# A nanobody against a polyketide cyclase/dehydrase

The nanobody covers a mixed surface on a polyketide cyclase/dehydrase from Pseudomonadota: a helical stretch, neighbouring strands and the loops around them. Hydrophobic side chains lie there among many acidic ones.

Target sequence: MLAFPVGCSRAKLAFRNPRLLRQQGKIMWTHEESIETSAAPARIWQLFADVQGWKKWNKGIDNIQIHGPFSDGTTFTMQPPGEDVFTTTLIDVRENQGFTDETIIDGTRVLVHHKIVPLASGGSKIIYSTEITGPAAADFGPMVTADFPDVLSALKNIAELS

Starting nanobody: EVQLVESGGGLVQPGRSLTLSCAASGFTIGNHFMGWYRQAPGKQRELVAAIKSGSTKYADSVKGRFTISRDNAKNSIYLQMNSLRPEDTALYYCALAAGIRGDPRGELKLYWGQGTQVTVSS

In silico complex, binder last:
Amino acid sequence: MLAFPVGCSRAKLAFRNPRLLRQQGKIMWTHEESIETSAAPARIWQLFADVQGWKKWNKGIDNIQIHGPFSDGTTFTMQPPGEDVFTTTLIDVRENQGFTDETIIDGTRVLVHHKIVPLASGGSKIIYSTEITGPAAADFGPMVTADFPDVLSALKNIAELS
Amino acid sequence: EVQLVESGGGLVQPGRSLTLSCAASGFTIGNHFMGWYRQAPGKQRELVAAIKSGSTKYADSVKGRFTISRDNAKNSIYLQMNSLRPEDTALYYCALAAGIRGDPRGELKLYWGQGTQVTVSS
């Protein structure tokens, strides 16, 4: 499970009304955080693809196990501290560019996108964003995104150690 | 069975402080996500403050005035509310995210308390 939270850019519409008015009856909740690092995109990718190594820098993970290659359709289970394991599905895995995971929470669909954007300096901008669809999206949004800044900071720190 | 019991609500004057408590039973809160939400009459429920693995998050309207904390020895979280305003009047709920027992898909659920009323009025 990847990180949760933080403040939003006003342009990211995290403070927009997600709902309803508009008919489909679906609630869409979105949130985005980013951090810049001197680490190159390939280094960030190496850390993303090393799923067993995520617990070395992400304090939200006690145990994690990937059930196949780091590619579309593979599931992984992760255990946050003091919690039961969660199963998440990898979708849209793109080497050196990012990946998305999908989790179903009480009938609510949660996507977390992890993007790597190359910088002219040779470093990277790392973007974590969330799309949550379903009747309780606004309730689950804070749960999912609450530690994004801390996780992004930890990722930057370990990426810059090489 | 997971149960959350809020306490500490009441009627206070503007500018005063209150501390809300949420005691969990049937579950060890540990580093799980927990949060305070509030719902005023006629409005949607909104996050006020959240804590997960030591990280905290606050609604913009309460930053600098409210503080969430966790005491694992008492299996509880707290919301310190300072400089209270009439617009803070709401029913305050404690929430916990935890896995559904016996669910092989690994889905999470939000558990809610019954709420405690906070009224800020002259």
């Amino acid at each position: 499970m990847l990180a949760f939270p933080v403040g939003c850019s006003r342009a990211k519409l995290a403070f927009r009304n997600p709902r309803l008015l508009r008919q489909q009856g679906k609630i869409m909740w979105t949130h985005e955080e980013s951090i810049e690092t001197s680490a190159a995109p390939a280094r960030i990718w190496q850390l993303f693809a090393d799923v067993q190594g995520w617990k070395k820098w992400n304090k939200g993970i006690d145990n994690i196990q990937i059930h196949g290659p780091f590619s579309d359709g593979t599931t992984f289970t992760m255990q946050p501290p003091g919690e039961d394991v969660f199963t998440t599905t990898l979708i849209d895995v793109r080497e050196n560019q990012g990946f998305t995971d999908e989790t179903i929470i009480d009938g609510t669909r949660v996507l977390v996108h992890h993007k790597i954007v190359p910088l002219a300096s040779g470093g990277s901008k790392i973007i974590y964003s969330t799309e949550i669809t379903g009747p309780a999206a606004a309730d689950f949004g804070p749960m999912v995104t609450a530690d994004f800044p801390d996780v992004l900071s930890a990722l930057k720190n370990i990426a810059e150690l090489s | 069975e997971v149960q959350l019991v809020e306490s500490g609500g009441g009627l206070v004057q503007p500018g005063r402080s209150l501390t809300l408590s949420c005691a969990a039973s049937g579950f060890t809160i540990g580093n799980h996500f927990m949060g305070w939400y509030r719902q005023a009459p006629g409005k949607q429920r909104e996050l006020v403050a959240a804590i997960k693995s030591g990280s905290t998050k606050y609604a913009d309207s309460v930053k600098g005035r409210f503080t969430i904390s966790r005491d694992n020895a008492k299996n509880s979280i707290y919301l310190q509310m300072n400089s209270l305003r009439p617009e803070d009047t709401a029913l305050y709920y404690c929430a916990l995210a935890a896995g559904i027992r016996g669910d092989p898909r690994g889905e999470l659920k939000l558990y809610w308390g019954q709420g405690t009323q906070v009224t800020v009025s002259s």

All structures and outcomes here are computed predictions, not laboratory measurements. Each design is built on and compared with the best so far, called the baseline. Residues are numbered sequentially along each chain, not by an antibody scheme, and all substitutions are in the binder.

## 1. H32->N and L108->F

With H32->N in CDR1 and L108->F in CDR3, the design ranks level with the baseline. Binder H32 hydrogen-bonds to the backbone of target G82, whereas asparagine only grazes that loop. Phenylalanine keeps leucine's contact with target F86, but loses M143 and the backbone hydrogen bond to D106. The pose shifts, and neither substitution is kept.

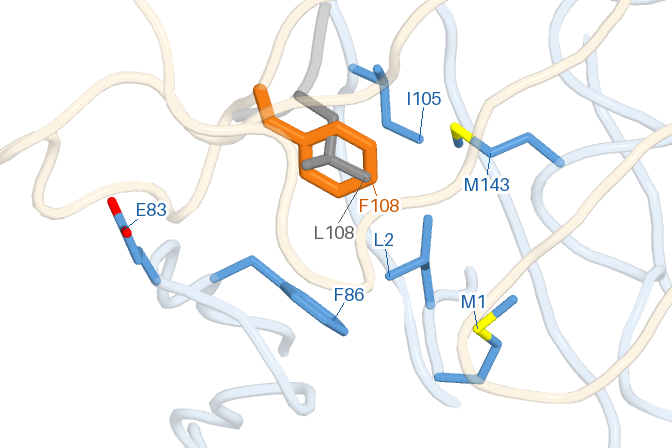
L108->F, with the old side chain gray, the new one orange and target residues, including F86 and M143, blue. These views use one predicted model apiece and draw its polar contacts as dashes; some don't hold up in repeat predictions, and the text doesn't count them.

## 2. L108->Y

The predicted effect of L108->Y is neutral. Tyrosine retains target F86 and the backbone bond to D106, trading M143 for I105 and a hydrogen bond to E83. These changes may offset each other, and leucine stays.

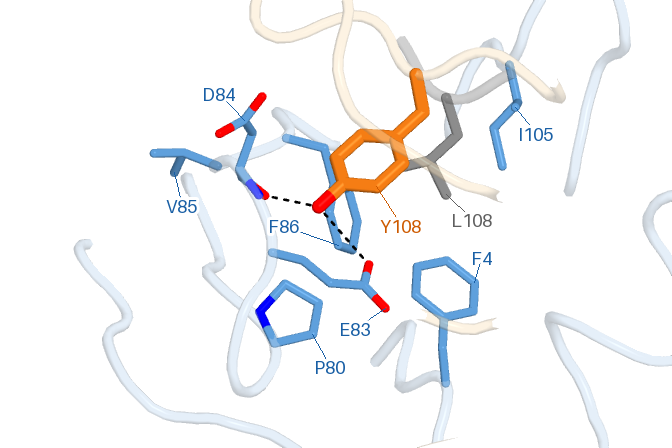
L108->Y beside target E83, F86 and I105.

## 3. H32->V and L110->K

Combining H32->V with L110->K in CDR3 ranks far lower. In the baseline, binder L110 rests against target D139 and F140, and binder H32 against target G82 and E83. The variant cannot be placed reliably, so its contacts are unknown. A charge beside an aromatic ring may be costly, but either substitution could be responsible.

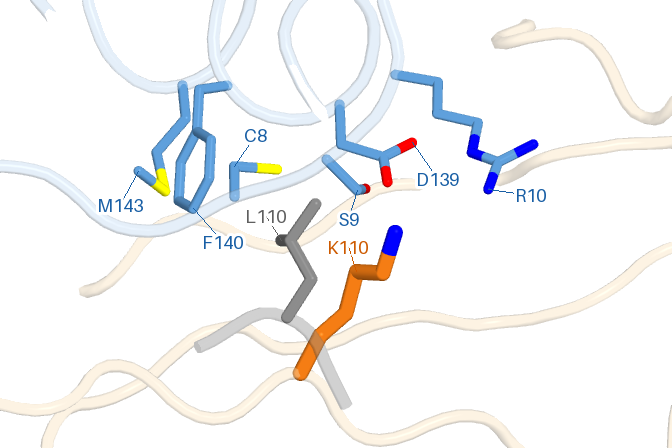
L110->K with target D139, F140 and M143.

## 4. H32->N

Alone, H32->N scores about the same as the baseline and is not kept. Its hydrogen bond moves from target G82 to E83, and in the shifted pose binder R101 forms a salt bridge with target D84. Histidine appears replaceable here.

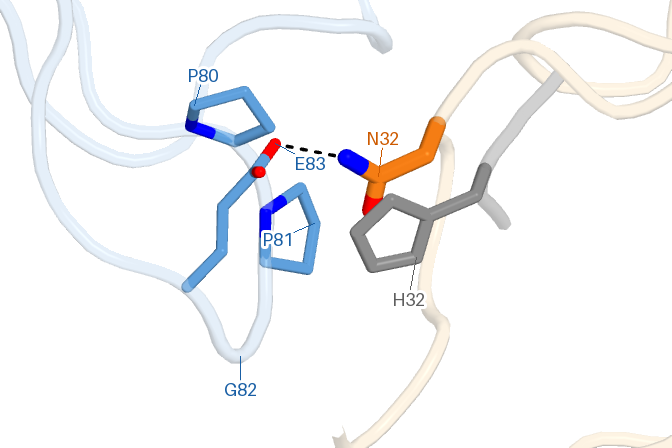
H32->N beside the target loop from P80 to E83.

## 5. L108->V

L108->V leaves the ranking essentially unchanged and is set aside. As the pose adjusts, the shorter valine meets target I105 instead of M143, preserving F86 and the backbone bond to D106.

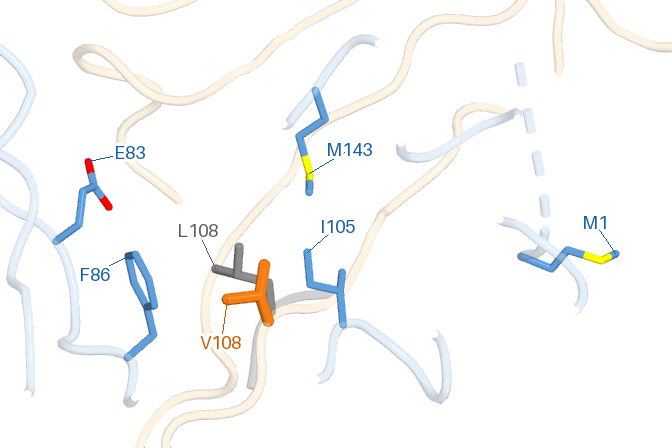
L108->V among target F86, I105 and M143.

## 6. G106->S

G106->S in CDR3 comes out even in the prediction, so glycine remains. Glycine only brushes target V85, F86 and T87, and serine makes similarly faint contact with V85 and F86.

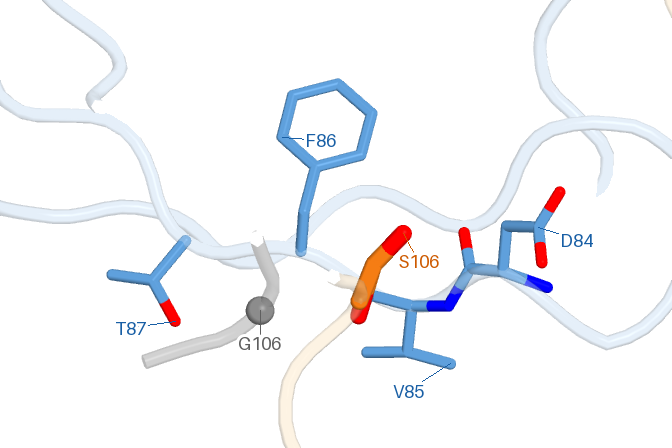
G106->S near target V85, F86 and T87.

## 7. N31->Q and R105->F

With N31->Q in CDR1 and R105->F in CDR3, the nanobody is predicted to bind about as well as before. Either amide lies against target P81, and phenylalanine, like arginine, scarcely reaches target T87. The baseline stands.

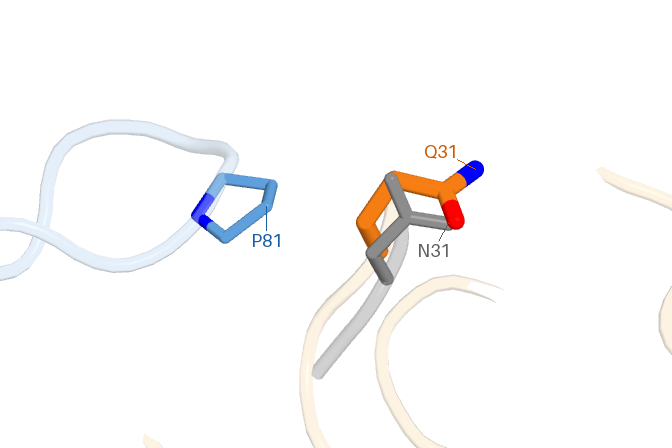
N31->Q next to target P81.

## 8. G106->K and E107->L

The CDR3 pair G106->K and E107->L ranks alongside the baseline and is not retained. Lysine, like glycine, only skims target V85 and F86, while leucine turns a glancing contact with target D106 into firmer packing. The pose shifts, but making this loop more positive brings no evident advantage on the acidic surface.

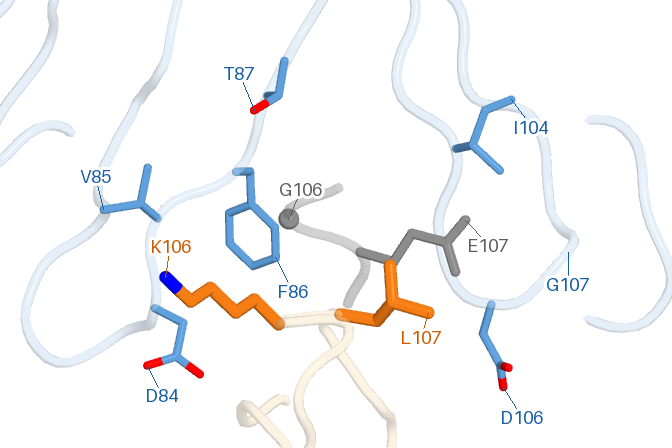
G106->K and E107->L with target V85, F86, I104 and D106.

## 9. L108->H

L108->H makes no appreciable difference to the ranking, and leucine stays. In a shifted pose, histidine hydrogen-bonds to target E83 but gives up M143 and the backbone bond to D106. Every residue tried here contacts target F86, which may explain the tolerance.

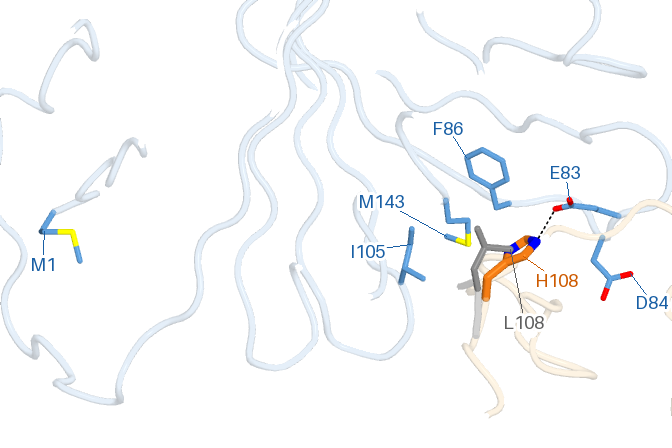
L108->H near target E83, F86 and M143.

## 10. A97->I

A97->I in CDR3 scores far above the baseline and is carried forward. Alanine reaches only target M143, whereas isoleucine spans from that helical residue to I105 on a strand. The pose shifts, bringing binder H32, F33 and Y37 against target P80, V144 and M143, respectively. The branched hydrophobic side chain probably fills space that alanine leaves open and helps seat the surrounding interface.

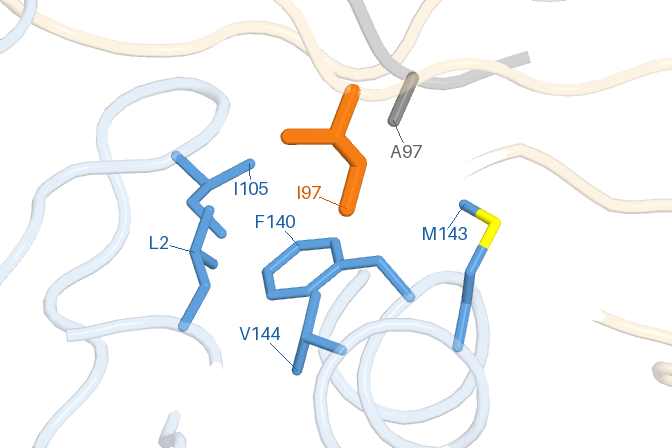
A97->I among target I105, F140, M143 and V144.

## 11. G99->P

The predicted effect of G99->P in CDR3 is positive, and it joins the baseline. Glycine has no consistent partner, but proline nestles against target P80, D84 and F86. Binder R101 also gains a salt bridge to target E83. The proline ring supplies nonpolar surface and restricts the backbone, and either property could contribute.

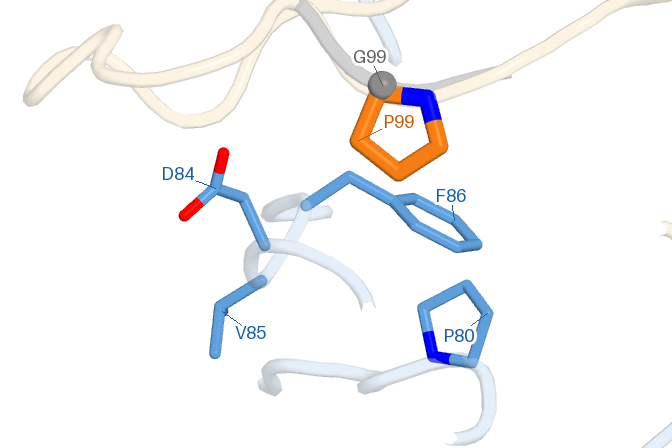
G99->P beside target P80, D84 and F86.

## 12. G102->S

G102->S in CDR3 ranks level with the baseline and is not adopted. Both residues hydrogen-bond to target D84 through their backbone, so the added hydroxyl seems to have little to do.

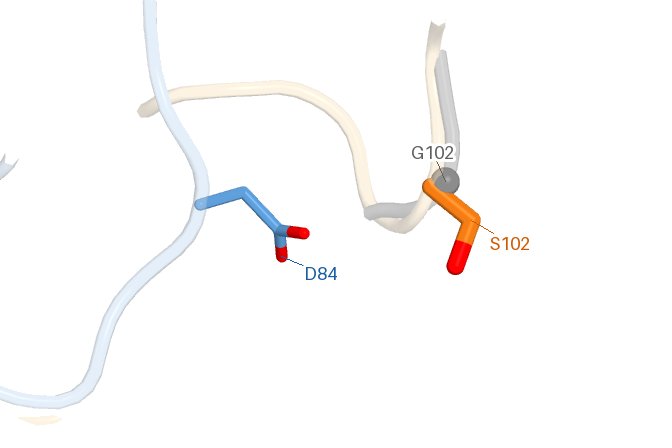
G102->S next to target D84.

## 13. G102->Q

G102->Q is also neutral in the prediction, and glycine remains. Glutamine loses the backbone hydrogen bond and keeps only a light touch on target D84, suggesting that this bond contributes little.

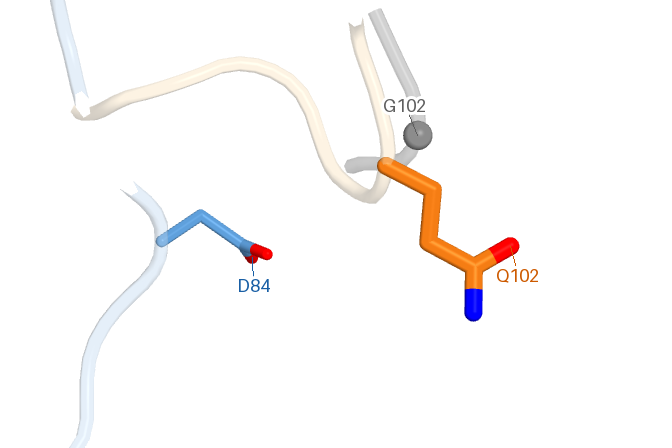
G102->Q next to target D84.

## 14. I97->M and G106->N

Together, I97->M and G106->N come out far behind in the prediction. Methionine still contacts target I105 and M143. Asparagine lies against target V85 and F86, without the backbone bond to T87 that glycine makes in the current baseline. The pose shifts and CDR1 rearranges, with binder F27 and T28 losing their contacts to target E83. Flexible methionine may seat the binder less well than isoleucine, but this design does not separate the substitutions.

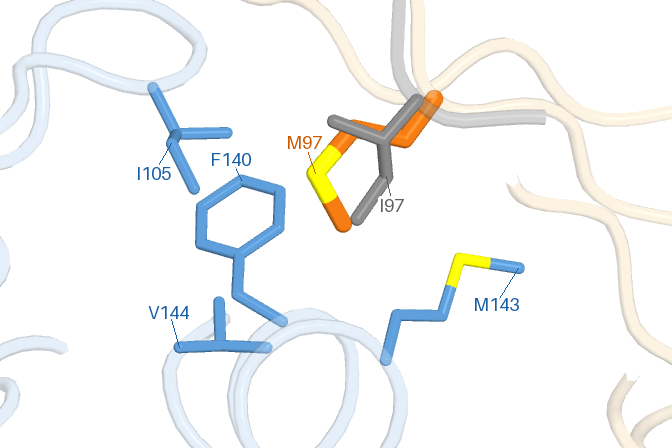
I97->M among target I105, F140, M143 and V144.

## 15. S55->Y and E107->L

The design with S55->Y in CDR2 and E107->L is predicted to bind far worse. Serine sits against target D147 and hydrogen-bonds to D150, while tyrosine, in an altered pose, only grazes target P5 and M143. Leucine loses glutamate's contact with target I104. Tyrosine may be too bulky for serine's place, and the tolerance of E107->L in design 8 points the same way, though that was another pair on another baseline.

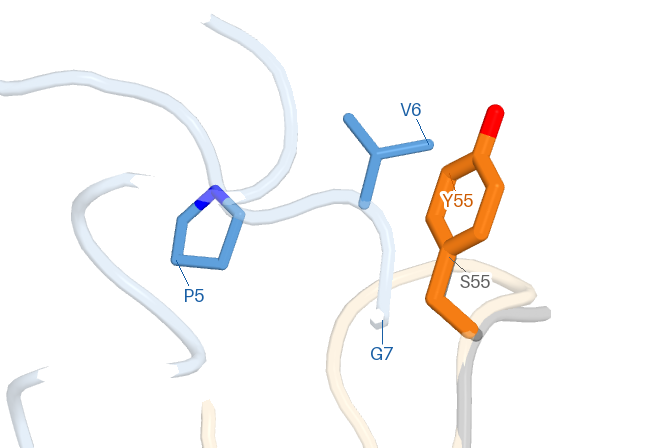
S55->Y near target P5, V6 and G7, with the old binder laid onto the new pose.

## 16. G106->S

On the current baseline, G106->S again scores about the same and is not kept. Serine preserves glycine's backbone bond to target T87 and adds packing against V85 and F86. The contacts do not explain why this brings no gain.

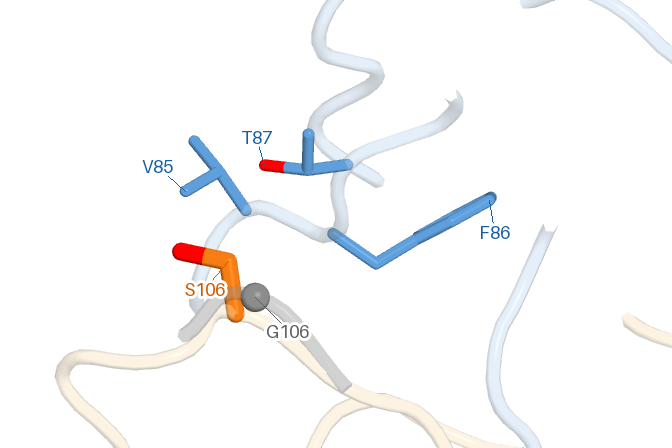
G106->S alongside target V85, F86 and T87.

## 17. F33->P and G106->N

Pairing F33->P in CDR1 with G106->N ranks higher and becomes the baseline. Proline keeps phenylalanine's contact with target M143 but releases V144 and D147. Binder K52 now hydrogen-bonds to the backbone of target V144 and forms a salt bridge with D147, perhaps using the vacated space. Asparagine retains the backbone bond to target T87, adds a further hydrogen bond to it, and lies along V85 and F86.

Neither substitution can be credited alone. Still, the presence of G106->N here makes I97->M the likelier cause of the drop in design 14.

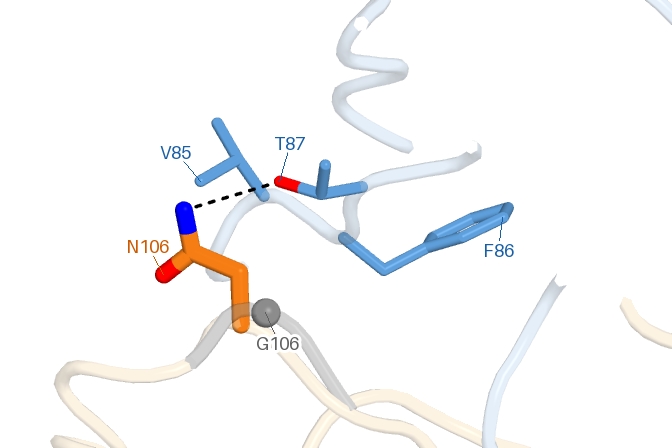
G106->N alongside target V85, F86 and T87.

## 18. S53->G

S53->G in CDR2 has a neutral predicted effect and is not kept. Serine only brushes target K59 and G60 in this baseline, so glycine, which has no stable contact, gives up little.

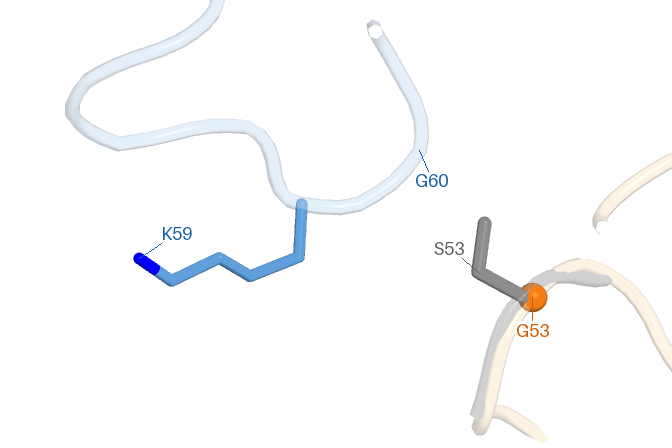
S53->G near target K59 and G60.

## The highest-ranked design

Design 17 is the best of the series. It carries F33->P, A97->I, G99->P and G106->N, ranks far above the start and has a confidently predicted interface.

Final sequence: EVQLVESGGGLVQPGRSLTLSCAASGFTIGNHPMGWYRQAPGKQRELVAAIKSGSTKYADSVKGRFTISRDNAKNSIYLQMNSLRPEDTALYYCALIAPIRGDPRNELKLYWGQGTQVTVSS

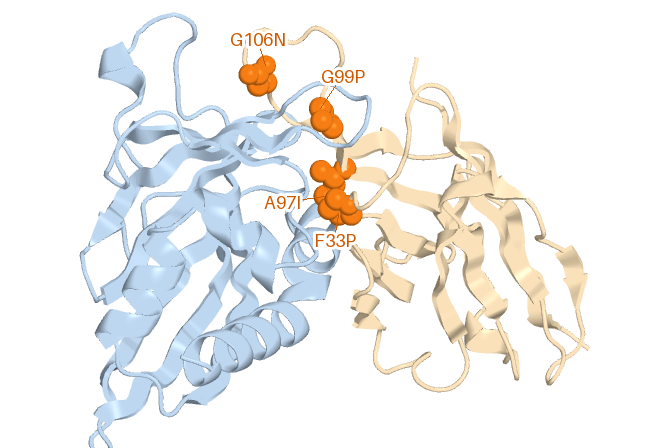
The final complex, with the target pale blue, the binder pale orange and side chains that differ from the start as orange spheres.

## What this target wants from a binder

The predictions favor close hydrophobic packing on target M143, I105 and F86. The clearest preferences are branched isoleucine at binder position 97, bridging helix and strand, and proline at 99, against target F86. Binder position 108 also covers target F86 and, on the starting baseline, accepts aliphatic or aromatic side chains. Compact proline at 33 and asparagine at 106 are favored as a pair.

Around this core, the favored design uses polar contacts. Binder R45 and K52 form salt bridges with target D139 and D147, small polar binder S55 hydrogen-bonds to target D150, and the CDR3 backbone pairs with target T87, I104 and D106.

The predictions argue against methionine at binder position 97, a bulky aromatic at 55 and lysine in place of leucine at 110, although each warning rests on a double substitution. Changes at lightly engaged binder positions such as 53, 102 and 105 make little predicted difference, and an added contact alone does not ensure a higher rank.